# Mutating an antibody against a DUF7710 domain

A histidine flanked by two tyrosines, on a strand beside a long loop, marks this site on a DUF7710 domain-containing protein from Bacteroidota. The binder is an antibody Fv. All structures and changes in binding here come from computation, not experiment.

Target: MAQAAVGPDVWVFHGMGGRFTSGVFTTREKAEAWIMKHELTGILTRYPLDVSAYDWALETGAFRVKKPEQTSAEFIQKFTSASQEHYHYDPHDIG

Starting antibody: VH: QVQLQESGPGLVKPSETLSLTCTVSGGSRRGAQWSWIRQPPGKGLEWIGYIDSDGRTLYNPSLRSRVTISVDTSKNQFSLKLSSVTAADTAVYYCARHQFPLSPSDPPSDIWGQGTMVTVSS VL: DIQMTQSPSSLSASVGDRVTITCQASQDIGFILNWYQQKPGKAPKLLIYDAFNDETGVPSRFSGSGSGTDFTFTISSLQPEDIATYYCQQLLGSPYTFGLGTKVDIK

Here is the predicted structure of the unmutated complex.
Amino acid sequence: MAQAAVGPDVWVFHGMGGRFTSGVFTTREKAEAWIMKHELTGILTRYPLDVSAYDWALETGAFRVKKPEQTSAEFIQKFTSASQEHYHYDPHDIG
Amino acid sequence: QVQLQESGPGLVKPSETLSLTCTVSGGSRRGAQWSWIRQPPGKGLEWIGYIDSDGRTLYNPSLRSRVTISVDTSKNQFSLKLSSVTAADTAVYYCARHQFPLSPSDPPSDIWGQGTMVTVSS
Amino acid sequence: DIQMTQSPSSLSASVGDRVTITCQASQDIGFILNWYQQKPGKAPKLLIYDAFNDETGVPSRFSGSGSGTDFTFTISSLQPEDIATYYCQQLLGSPYTFGLGTKVDIK
Repeated sequence: MAQAAVGPDVWVFHGMGGRFTSGVFTTREKAEAWIMKHELTGILTRYPLDVSAYDWALETGAFRVKKPEQTSAEFIQKFTSASQEHYHYDPHDIG
Repeated sequence: QVQLQESGPGLVKPSETLSLTCTVSGGSRRGAQWSWIRQPPGKGLEWIGYIDSDGRTLYNPSLRSRVTISVDTSKNQFSLKLSSVTAADTAVYYCARHQFPLSPSDPPSDIWGQGTMVTVSS
Repeated sequence: DIQMTQSPSSLSASVGDRVTITCQASQDIGFILNWYQQKPGKAPKLLIYDAFNDETGVPSRFSGSGSGTDFTFTISSLQPEDIATYYCQQLLGSPYTFGLGTKVDIK
């Protein structure tokens, strides 16, 4: 059974309406404290360090290459996946 | 293998609370989102909301004031309560699970129950 | 809310035909879009996630493409068992909105 050998993770917050990430945190708990303190709306996503989203998806089985264009630079540079562990925050919801 | 089954009353009176339970076979896993989705007869799908493995909820804003999703880990169940129902809430209600791939042995998965029809009528 | 405009609303095609269904998102959603198949009387079944990634066990005739706002779902050679309604769904932002569906029938 393969281990999770990709190193430490970070948690990246992208706020609703923002064009760039507005916070990066070492733990979900630190990110949530900041999000809750300011009653923010957005998405908090877990990223392994030094592993691209594309490579992460291949390693975890969240994606498997089936067509040649799926190895092109254009495809790789745009790659994102909702299979990455993520959580939506909305101050109007009880959680 | 994980399986989901909806249960609850098929008939609910207007102004009352619709209450459904989704029973999960195969246990719960960390990194899962447990959703409710509905489909009025002959119409499309509407996402209601979810509860995650940490107990946090996210609701469709159009239903938020009337919706509660909760989990009972001792019974491997999660539930939907929709208050103040009207005929517009008549639909097939589905429960579903989305699993994040937290390890190579946990590939992403999207599993739905078979659905249960709820009719709102006097 | 992110709106999903799905077209056509229905179509009829012959066995072996190539079928194409489109979805347009009201804002950039990257690749964060699923395609579902719903056969009459059944729950939806996930076929494609992240716009292009097929779920385990899905026949190779089903595929998806696109990014940003414009997405395409294709059945390369329509089979009798593909009679169903097909839905797209965006999962970038709450609420996770669906397209209105495309009903596919055999001539």

Antibody residues are labelled heavy or light and numbered sequentially along each chain; all others belong to the target. Each mutant is compared with the parent, the best design so far.

## Heavy F100R

What does arginine do in place of this CDR-H3 phenylalanine?

Prediction: The mutant is expected to bind worse. Heavy Phe100 lies against Ser83, Gln84, Glu85 and His86, whereas the mutant has no reliable placement. A flexible, charged chain may substitute poorly for a broad hydrophobic ring.

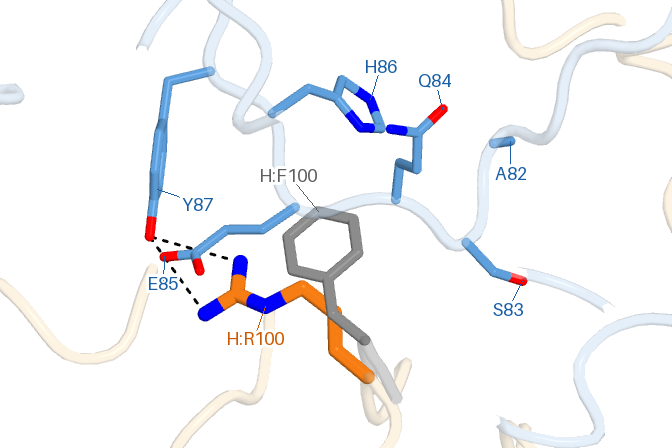
Heavy F100R near target Ala82 to Tyr87, with the old side chain gray, the new one orange and target residues blue. The close-ups each come from a single predicted structure, whose polar contacts are dashed; the text follows the consensus of the predictions, so the two can differ.

## Light L92M

How does methionine compare with leucine in CDR-L3?

Prediction: The ranking is essentially unchanged. Both side chains only graze Ile43 and His88. Elsewhere, heavy Pro104 meets Ala4 and heavy Pro108 leaves Ala62.

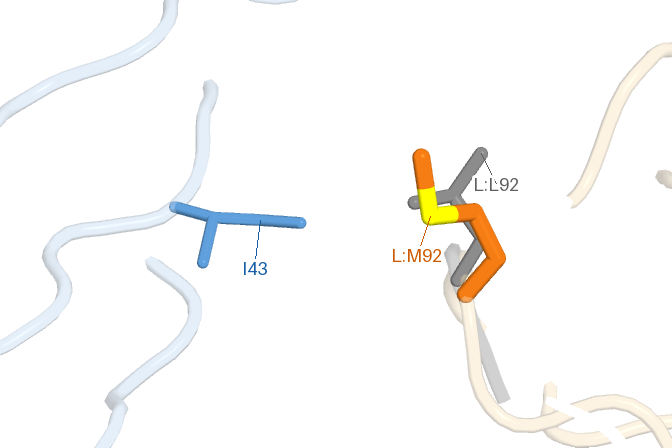
Light L92M beside target Ile43.

## Heavy F100H

Can histidine replace the CDR-H3 phenylalanine?

Prediction: This mutant ranks worse and cannot be positioned with confidence. As with arginine, a more polar residue replaces the ring covering Ser83 to His86, suggesting that hydrophobic surface matters here.

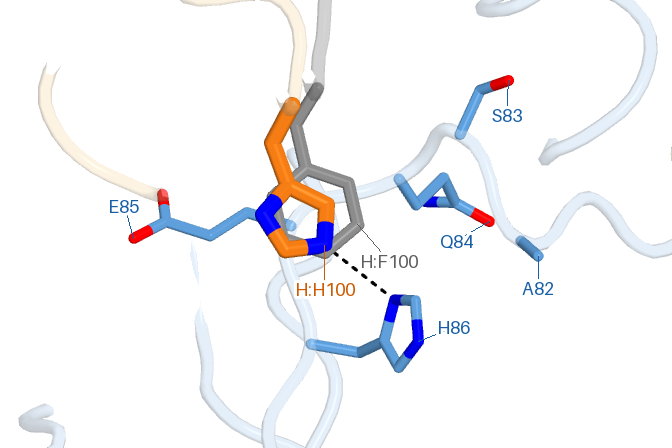
Heavy F100H near target Ala82 to His86.

## Heavy D54G and G55L

What follows from changing these CDR-H2 neighbors?

Prediction: The modelled interface holds level. Heavy Gly54 gives up the salt bridge to Arg28, and heavy Leu55 finds no lasting contact. A new hydrogen bond from heavy Ser53 to Tyr87 may compensate.

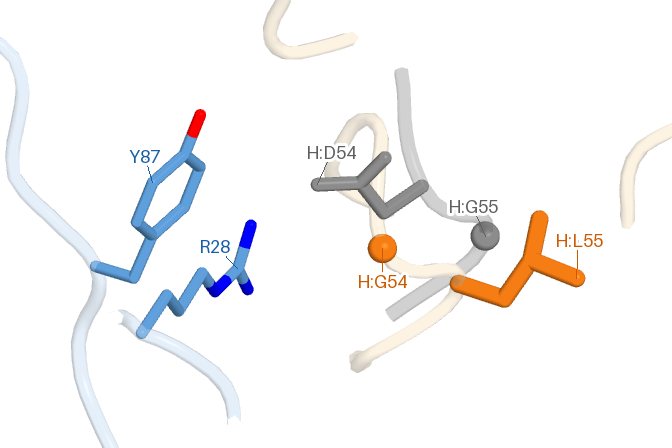
Heavy D54G and G55L with target Arg28 and Tyr87.

## Light D50W

How does tryptophan fare in CDR-L2?

Prediction: The swap is computed to be unfavorable. Light Asp50 hydrogen-bonds to Ser81 and the Ala82 backbone; the mutant's binding mode is uncertain. A bulky ring probably cannot reproduce that close polar fit.

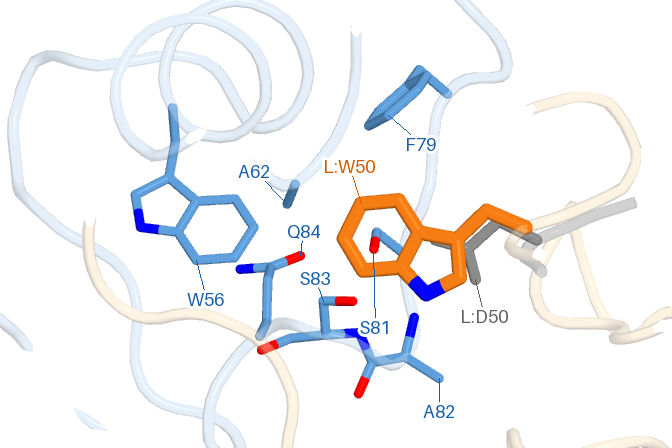
Light D50W laid onto the parent's pose, near target Trp56, Ala62, Phe79 and Ser81 to Gln84.

## Heavy R56E and Y59S

What happens with a charge reversal and a smaller residue in CDR-H2?

Prediction: The modelled interface deteriorates. In the parent, heavy Arg56 rests on Tyr89, close to the like-charged Arg28, and heavy Tyr59 brushes Asp93. No dependable pose emerges for the mutant, and the two effects cannot be separated.

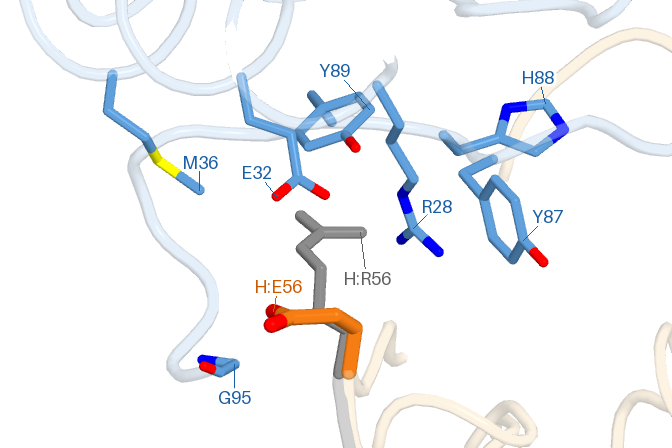
Heavy R56E laid onto the parent's pose, near target Arg28, Glu32, Met36, Tyr87, His88 and Tyr89.

## Light L92I

Does moving the branch of this CDR-L3 side chain matter?

Prediction: The mutant ranks about level with the parent. Light Ile92 sits against Ile43 and its backbone hydrogen-bonds to His88, both of which leucine only skims. The contacts do not explain the lack of gain.

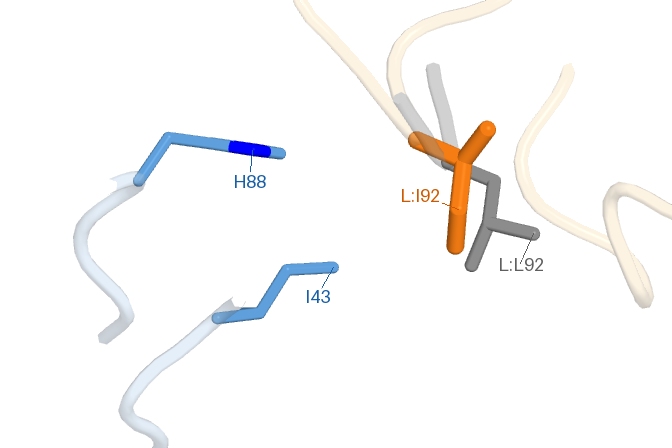
Light L92I with target Ile43 and His88.

## Heavy Y59H and light D50Q

How do these polar substitutions in CDR-H2 and CDR-L2 fare together?

Prediction: The pair is predicted to bind worse, with no trustworthy placement. Heavy Tyr59 hardly meets Asp93, while light Asp50 bonds to Ser81 and Ala82. That makes the aspartate's loss the likelier cause, though it is not isolated here.

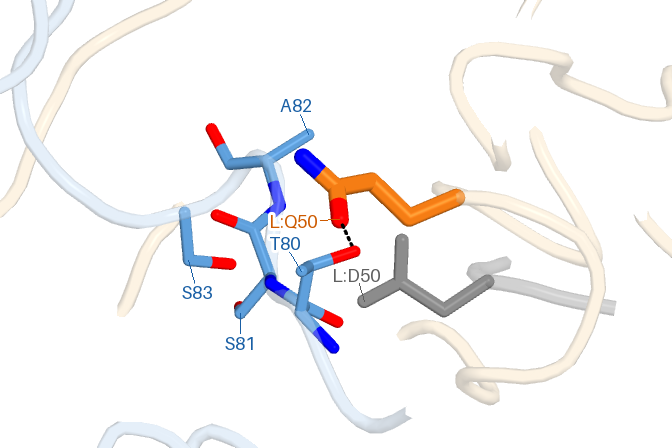
Light D50Q near target Thr80 to Ser83.

## Light Y96L

What does leucine do in place of this CDR-L3 tyrosine?

Prediction: The modelled interface improves, and this mutant becomes the parent. Light Leu96 still presses against His88 but lacks the tyrosine's hydrogen bond. Heavy Tyr50 and the backbones of light Leu91 and Leu92 now bond to His88, while heavy Pro108 leaves Ala62. The smaller residue may let the histidine settle among these partners.

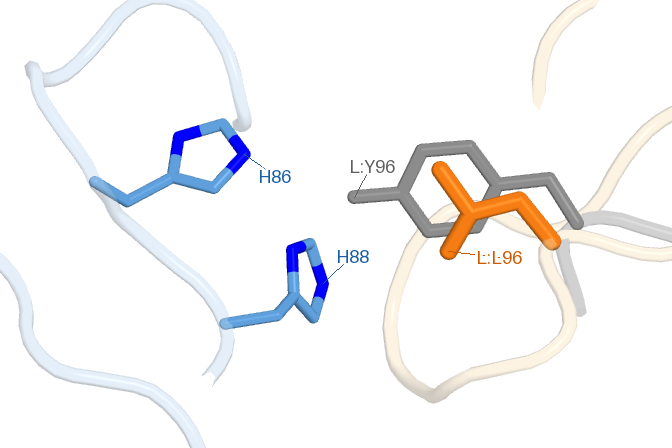
Light Y96L with target His86 and His88.

## Heavy Q33Y and light L96Y

What if tyrosine enters CDR-H1 and returns to CDR-L3?

Prediction: The combination ranks worse. Heavy Tyr33 keeps the glutamine's bond to the His86 backbone. Light Tyr96 regains its bond to His88, but heavy Tyr50 loses its own, and packing on Glu85 and Thr80 diminishes. Undoing light Y96L plausibly contributes; the effect of heavy Q33Y alone is unknown.

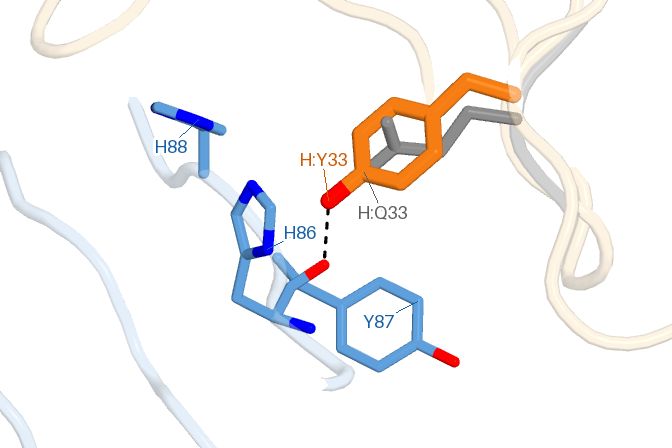
Heavy Q33Y near target His86, Tyr87 and His88.

## Heavy D54M and T57N

How do methionine and asparagine suit CDR-H2?

Prediction: Computed binding stays much the same. Heavy Met54 trades the Arg28 salt bridge for packing, heavy Asn57 remains marginal to Asp93, and light Leu96 slips off His88. Again, this salt bridge looks dispensable.

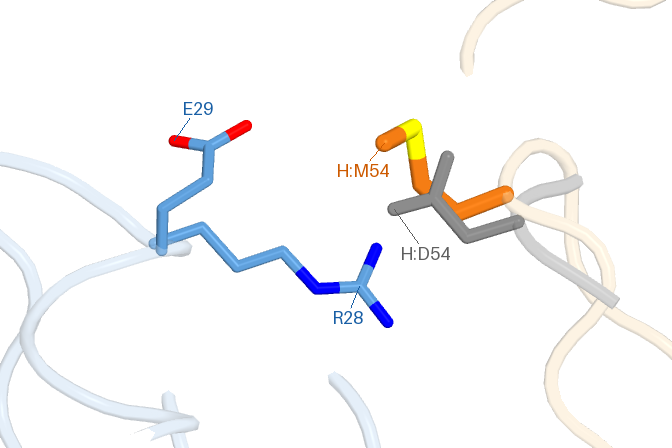
Heavy D54M near target Arg28 and Glu29.

## Heavy L58N

What comes of making this CDR-H2 leucine polar?

Prediction: The mutation is computed to be favorable and is carried forward. Heavy Leu58 simply leans on His88, whereas the asparagine hydrogen-bonds to the His88 backbone and to Asp93. Light Ser94 also moves against His88. An amide, able to donate and accept hydrogen bonds, appears to suit this polar patch.

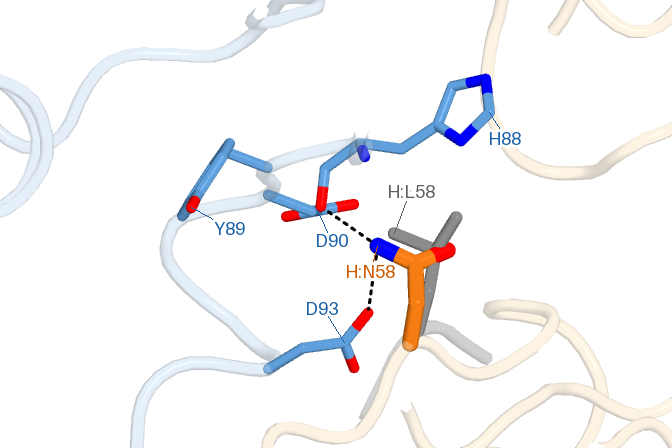
Heavy L58N with target His88, Tyr89, Asp90 and Asp93.

## Heavy P108N and light G30E

What do these changes to CDR-H3 and CDR-L1 bring?

Prediction: The mutant is predicted to bind better, and both mutations join the parent. Light Glu30 packs against and hydrogen-bonds to Thr80, which glycine scarcely reaches, although light Phe31 loses its backbone bond there. Heavy Asn108 grazes Ser83, where proline has no stable contact. The glutamate offers the clearer explanation, but neither mutation is tested alone.

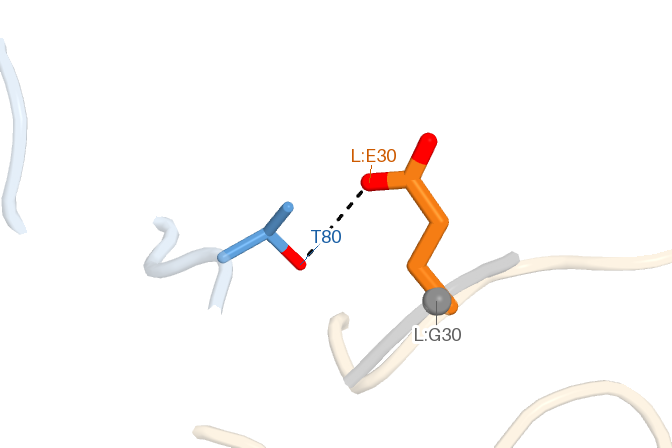
Light G30E beside target Thr80.

## Heavy R56D

What does a lone charge reversal do in CDR-H2?

Prediction: The modelled interface deteriorates. In the current parent, heavy Arg56 forms a salt bridge with Glu32 despite nearby Arg28. Aspartate reverses this, pairing with Arg28 while facing the like charge of Glu32. Light Ser67 also loses its bond to Lys78. Arginine's reach and charge seem the better match.

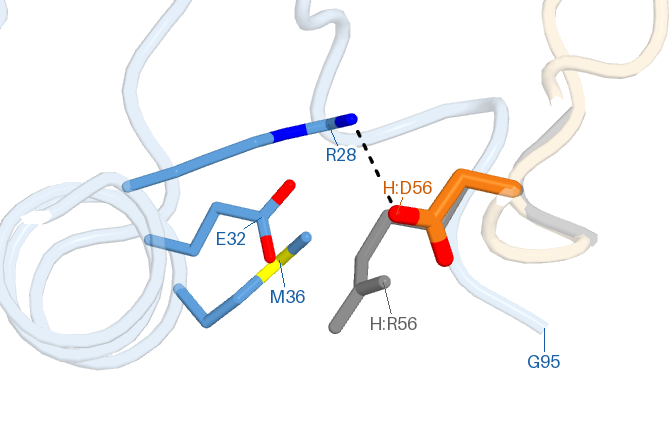
Heavy R56D with target Arg28, Glu32, Met36 and Gly95.

## Heavy T57G and light L92V

What is the effect of smaller residues in CDR-H2 and CDR-L3?

Prediction: The ranking hardly moves. Heavy residue 57 stays peripheral, and light Val92 keeps the backbone bond to His88, which needs no particular side chain. Heavy Asn58 loses its bond to the His88 backbone, perhaps offset by new packing on Tyr89 and Asp93.

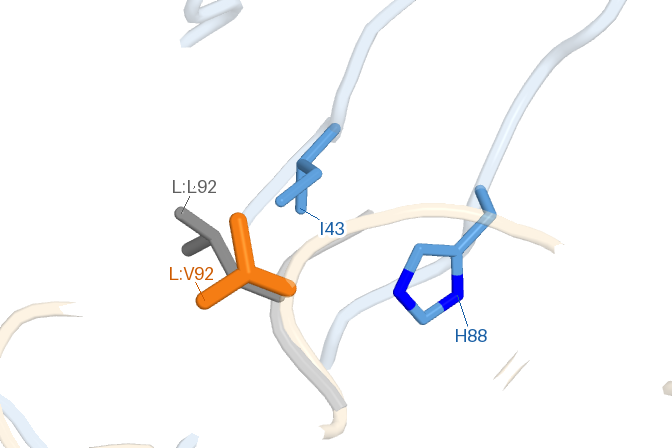
Light L92V with target Ile43 and His88.

## Heavy H98R and light F52L

How do arginine in CDR-H3 and leucine in CDR-L2 compare with the parent?

Prediction: The result is computed to be neutral. Heavy Arg98 loses the histidine's faint contact with Ala82. Of Phe63, Phe75 and Phe79, light Leu52 retains only Phe75, but its backbone bonds to Lys66. Light Asp50 gains a bond to Ser83 and light Ser67 loses one to Lys78, so the shifts may cancel.

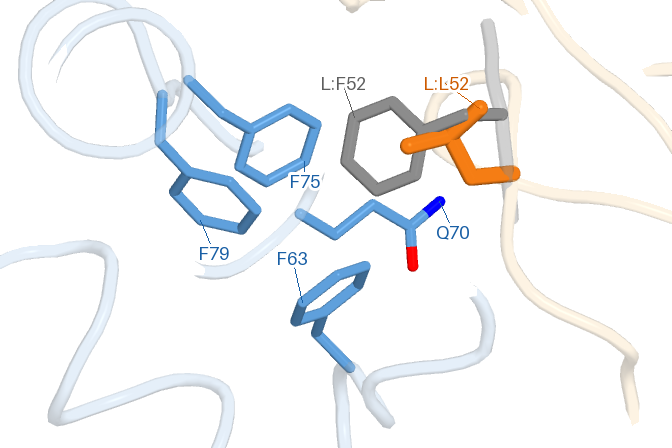
Light F52L with target Phe63, Gln70, Phe75 and Phe79.

## Heavy R56N and light I32F

What happens with an amide in CDR-H2 and a ring in CDR-L1?

Prediction: This mutant is expected to bind worse. Heavy Asn56 reaches Tyr89 and the His88 backbone but gives up the Glu32 salt bridge. Light Phe32 keeps the isoleucine's contacts with Thr80 to Ala82 and adds His86. Losing arginine may outweigh these gains, consistent with the other position 56 mutants, though the phenylalanine could contribute.

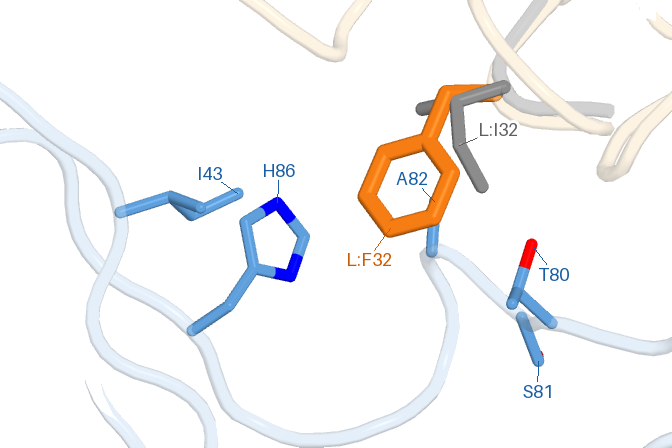
Light I32F with target Ile43, Thr80 to Ala82 and His86.

## The resulting antibody

The best design carries heavy L58N and P108N with light G30E and Y96L. It ranks far better than the starting antibody, and its predicted interface is moderately confident.

Final antibody: VH: QVQLQESGPGLVKPSETLSLTCTVSGGSRRGAQWSWIRQPPGKGLEWIGYIDSDGRTNYNPSLRSRVTISVDTSKNQFSLKLSSVTAADTAVYYCARHQFPLSPSDPNSDIWGQGTMVTVSS VL: DIQMTQSPSSLSASVGDRVTITCQASQDIEFILNWYQQKPGKAPKLLIYDAFNDETGVPSRFSGSGSGTDFTFTISSLQPEDIATYYCQQLLGSPLTFGLGTKVDIK

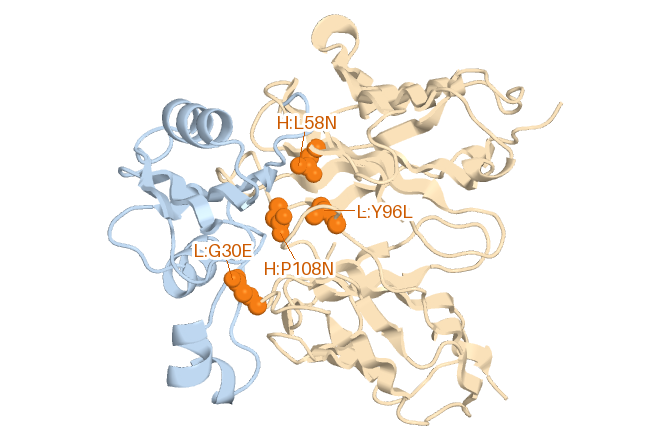
The final complex, with the target pale blue, the antibody pale orange and side chains that differ from the start as orange spheres.

## What this target wants

Around His88, the predictions favor leucine over tyrosine at light 96, with heavy Tyr50 and the CDR-L3 backbone supplying hydrogen bonds. They also favor an amide at heavy 58, linking the His88 backbone to Asp93.

Along the preceding stretch, they favor a hydrophobic ring at heavy 100 and a short acid at light 50, against Ser81 and Ala82. Glutamate at light 30 engages Thr80, though its benefit is seen only together with heavy Asn108. Near Glu32, they favor a long, positive side chain at heavy 56.

Heavy Asp52 with Arg28, and heavy Arg64 with Asp90 and Asp93, form salt bridges in both the starting and final models but are never mutated. Heavy 54 and 57 and light 92 tolerate the substitutions tried. The predictions argue against arginine or histidine at heavy 100, bulk at light 50, and an acid at heavy 56.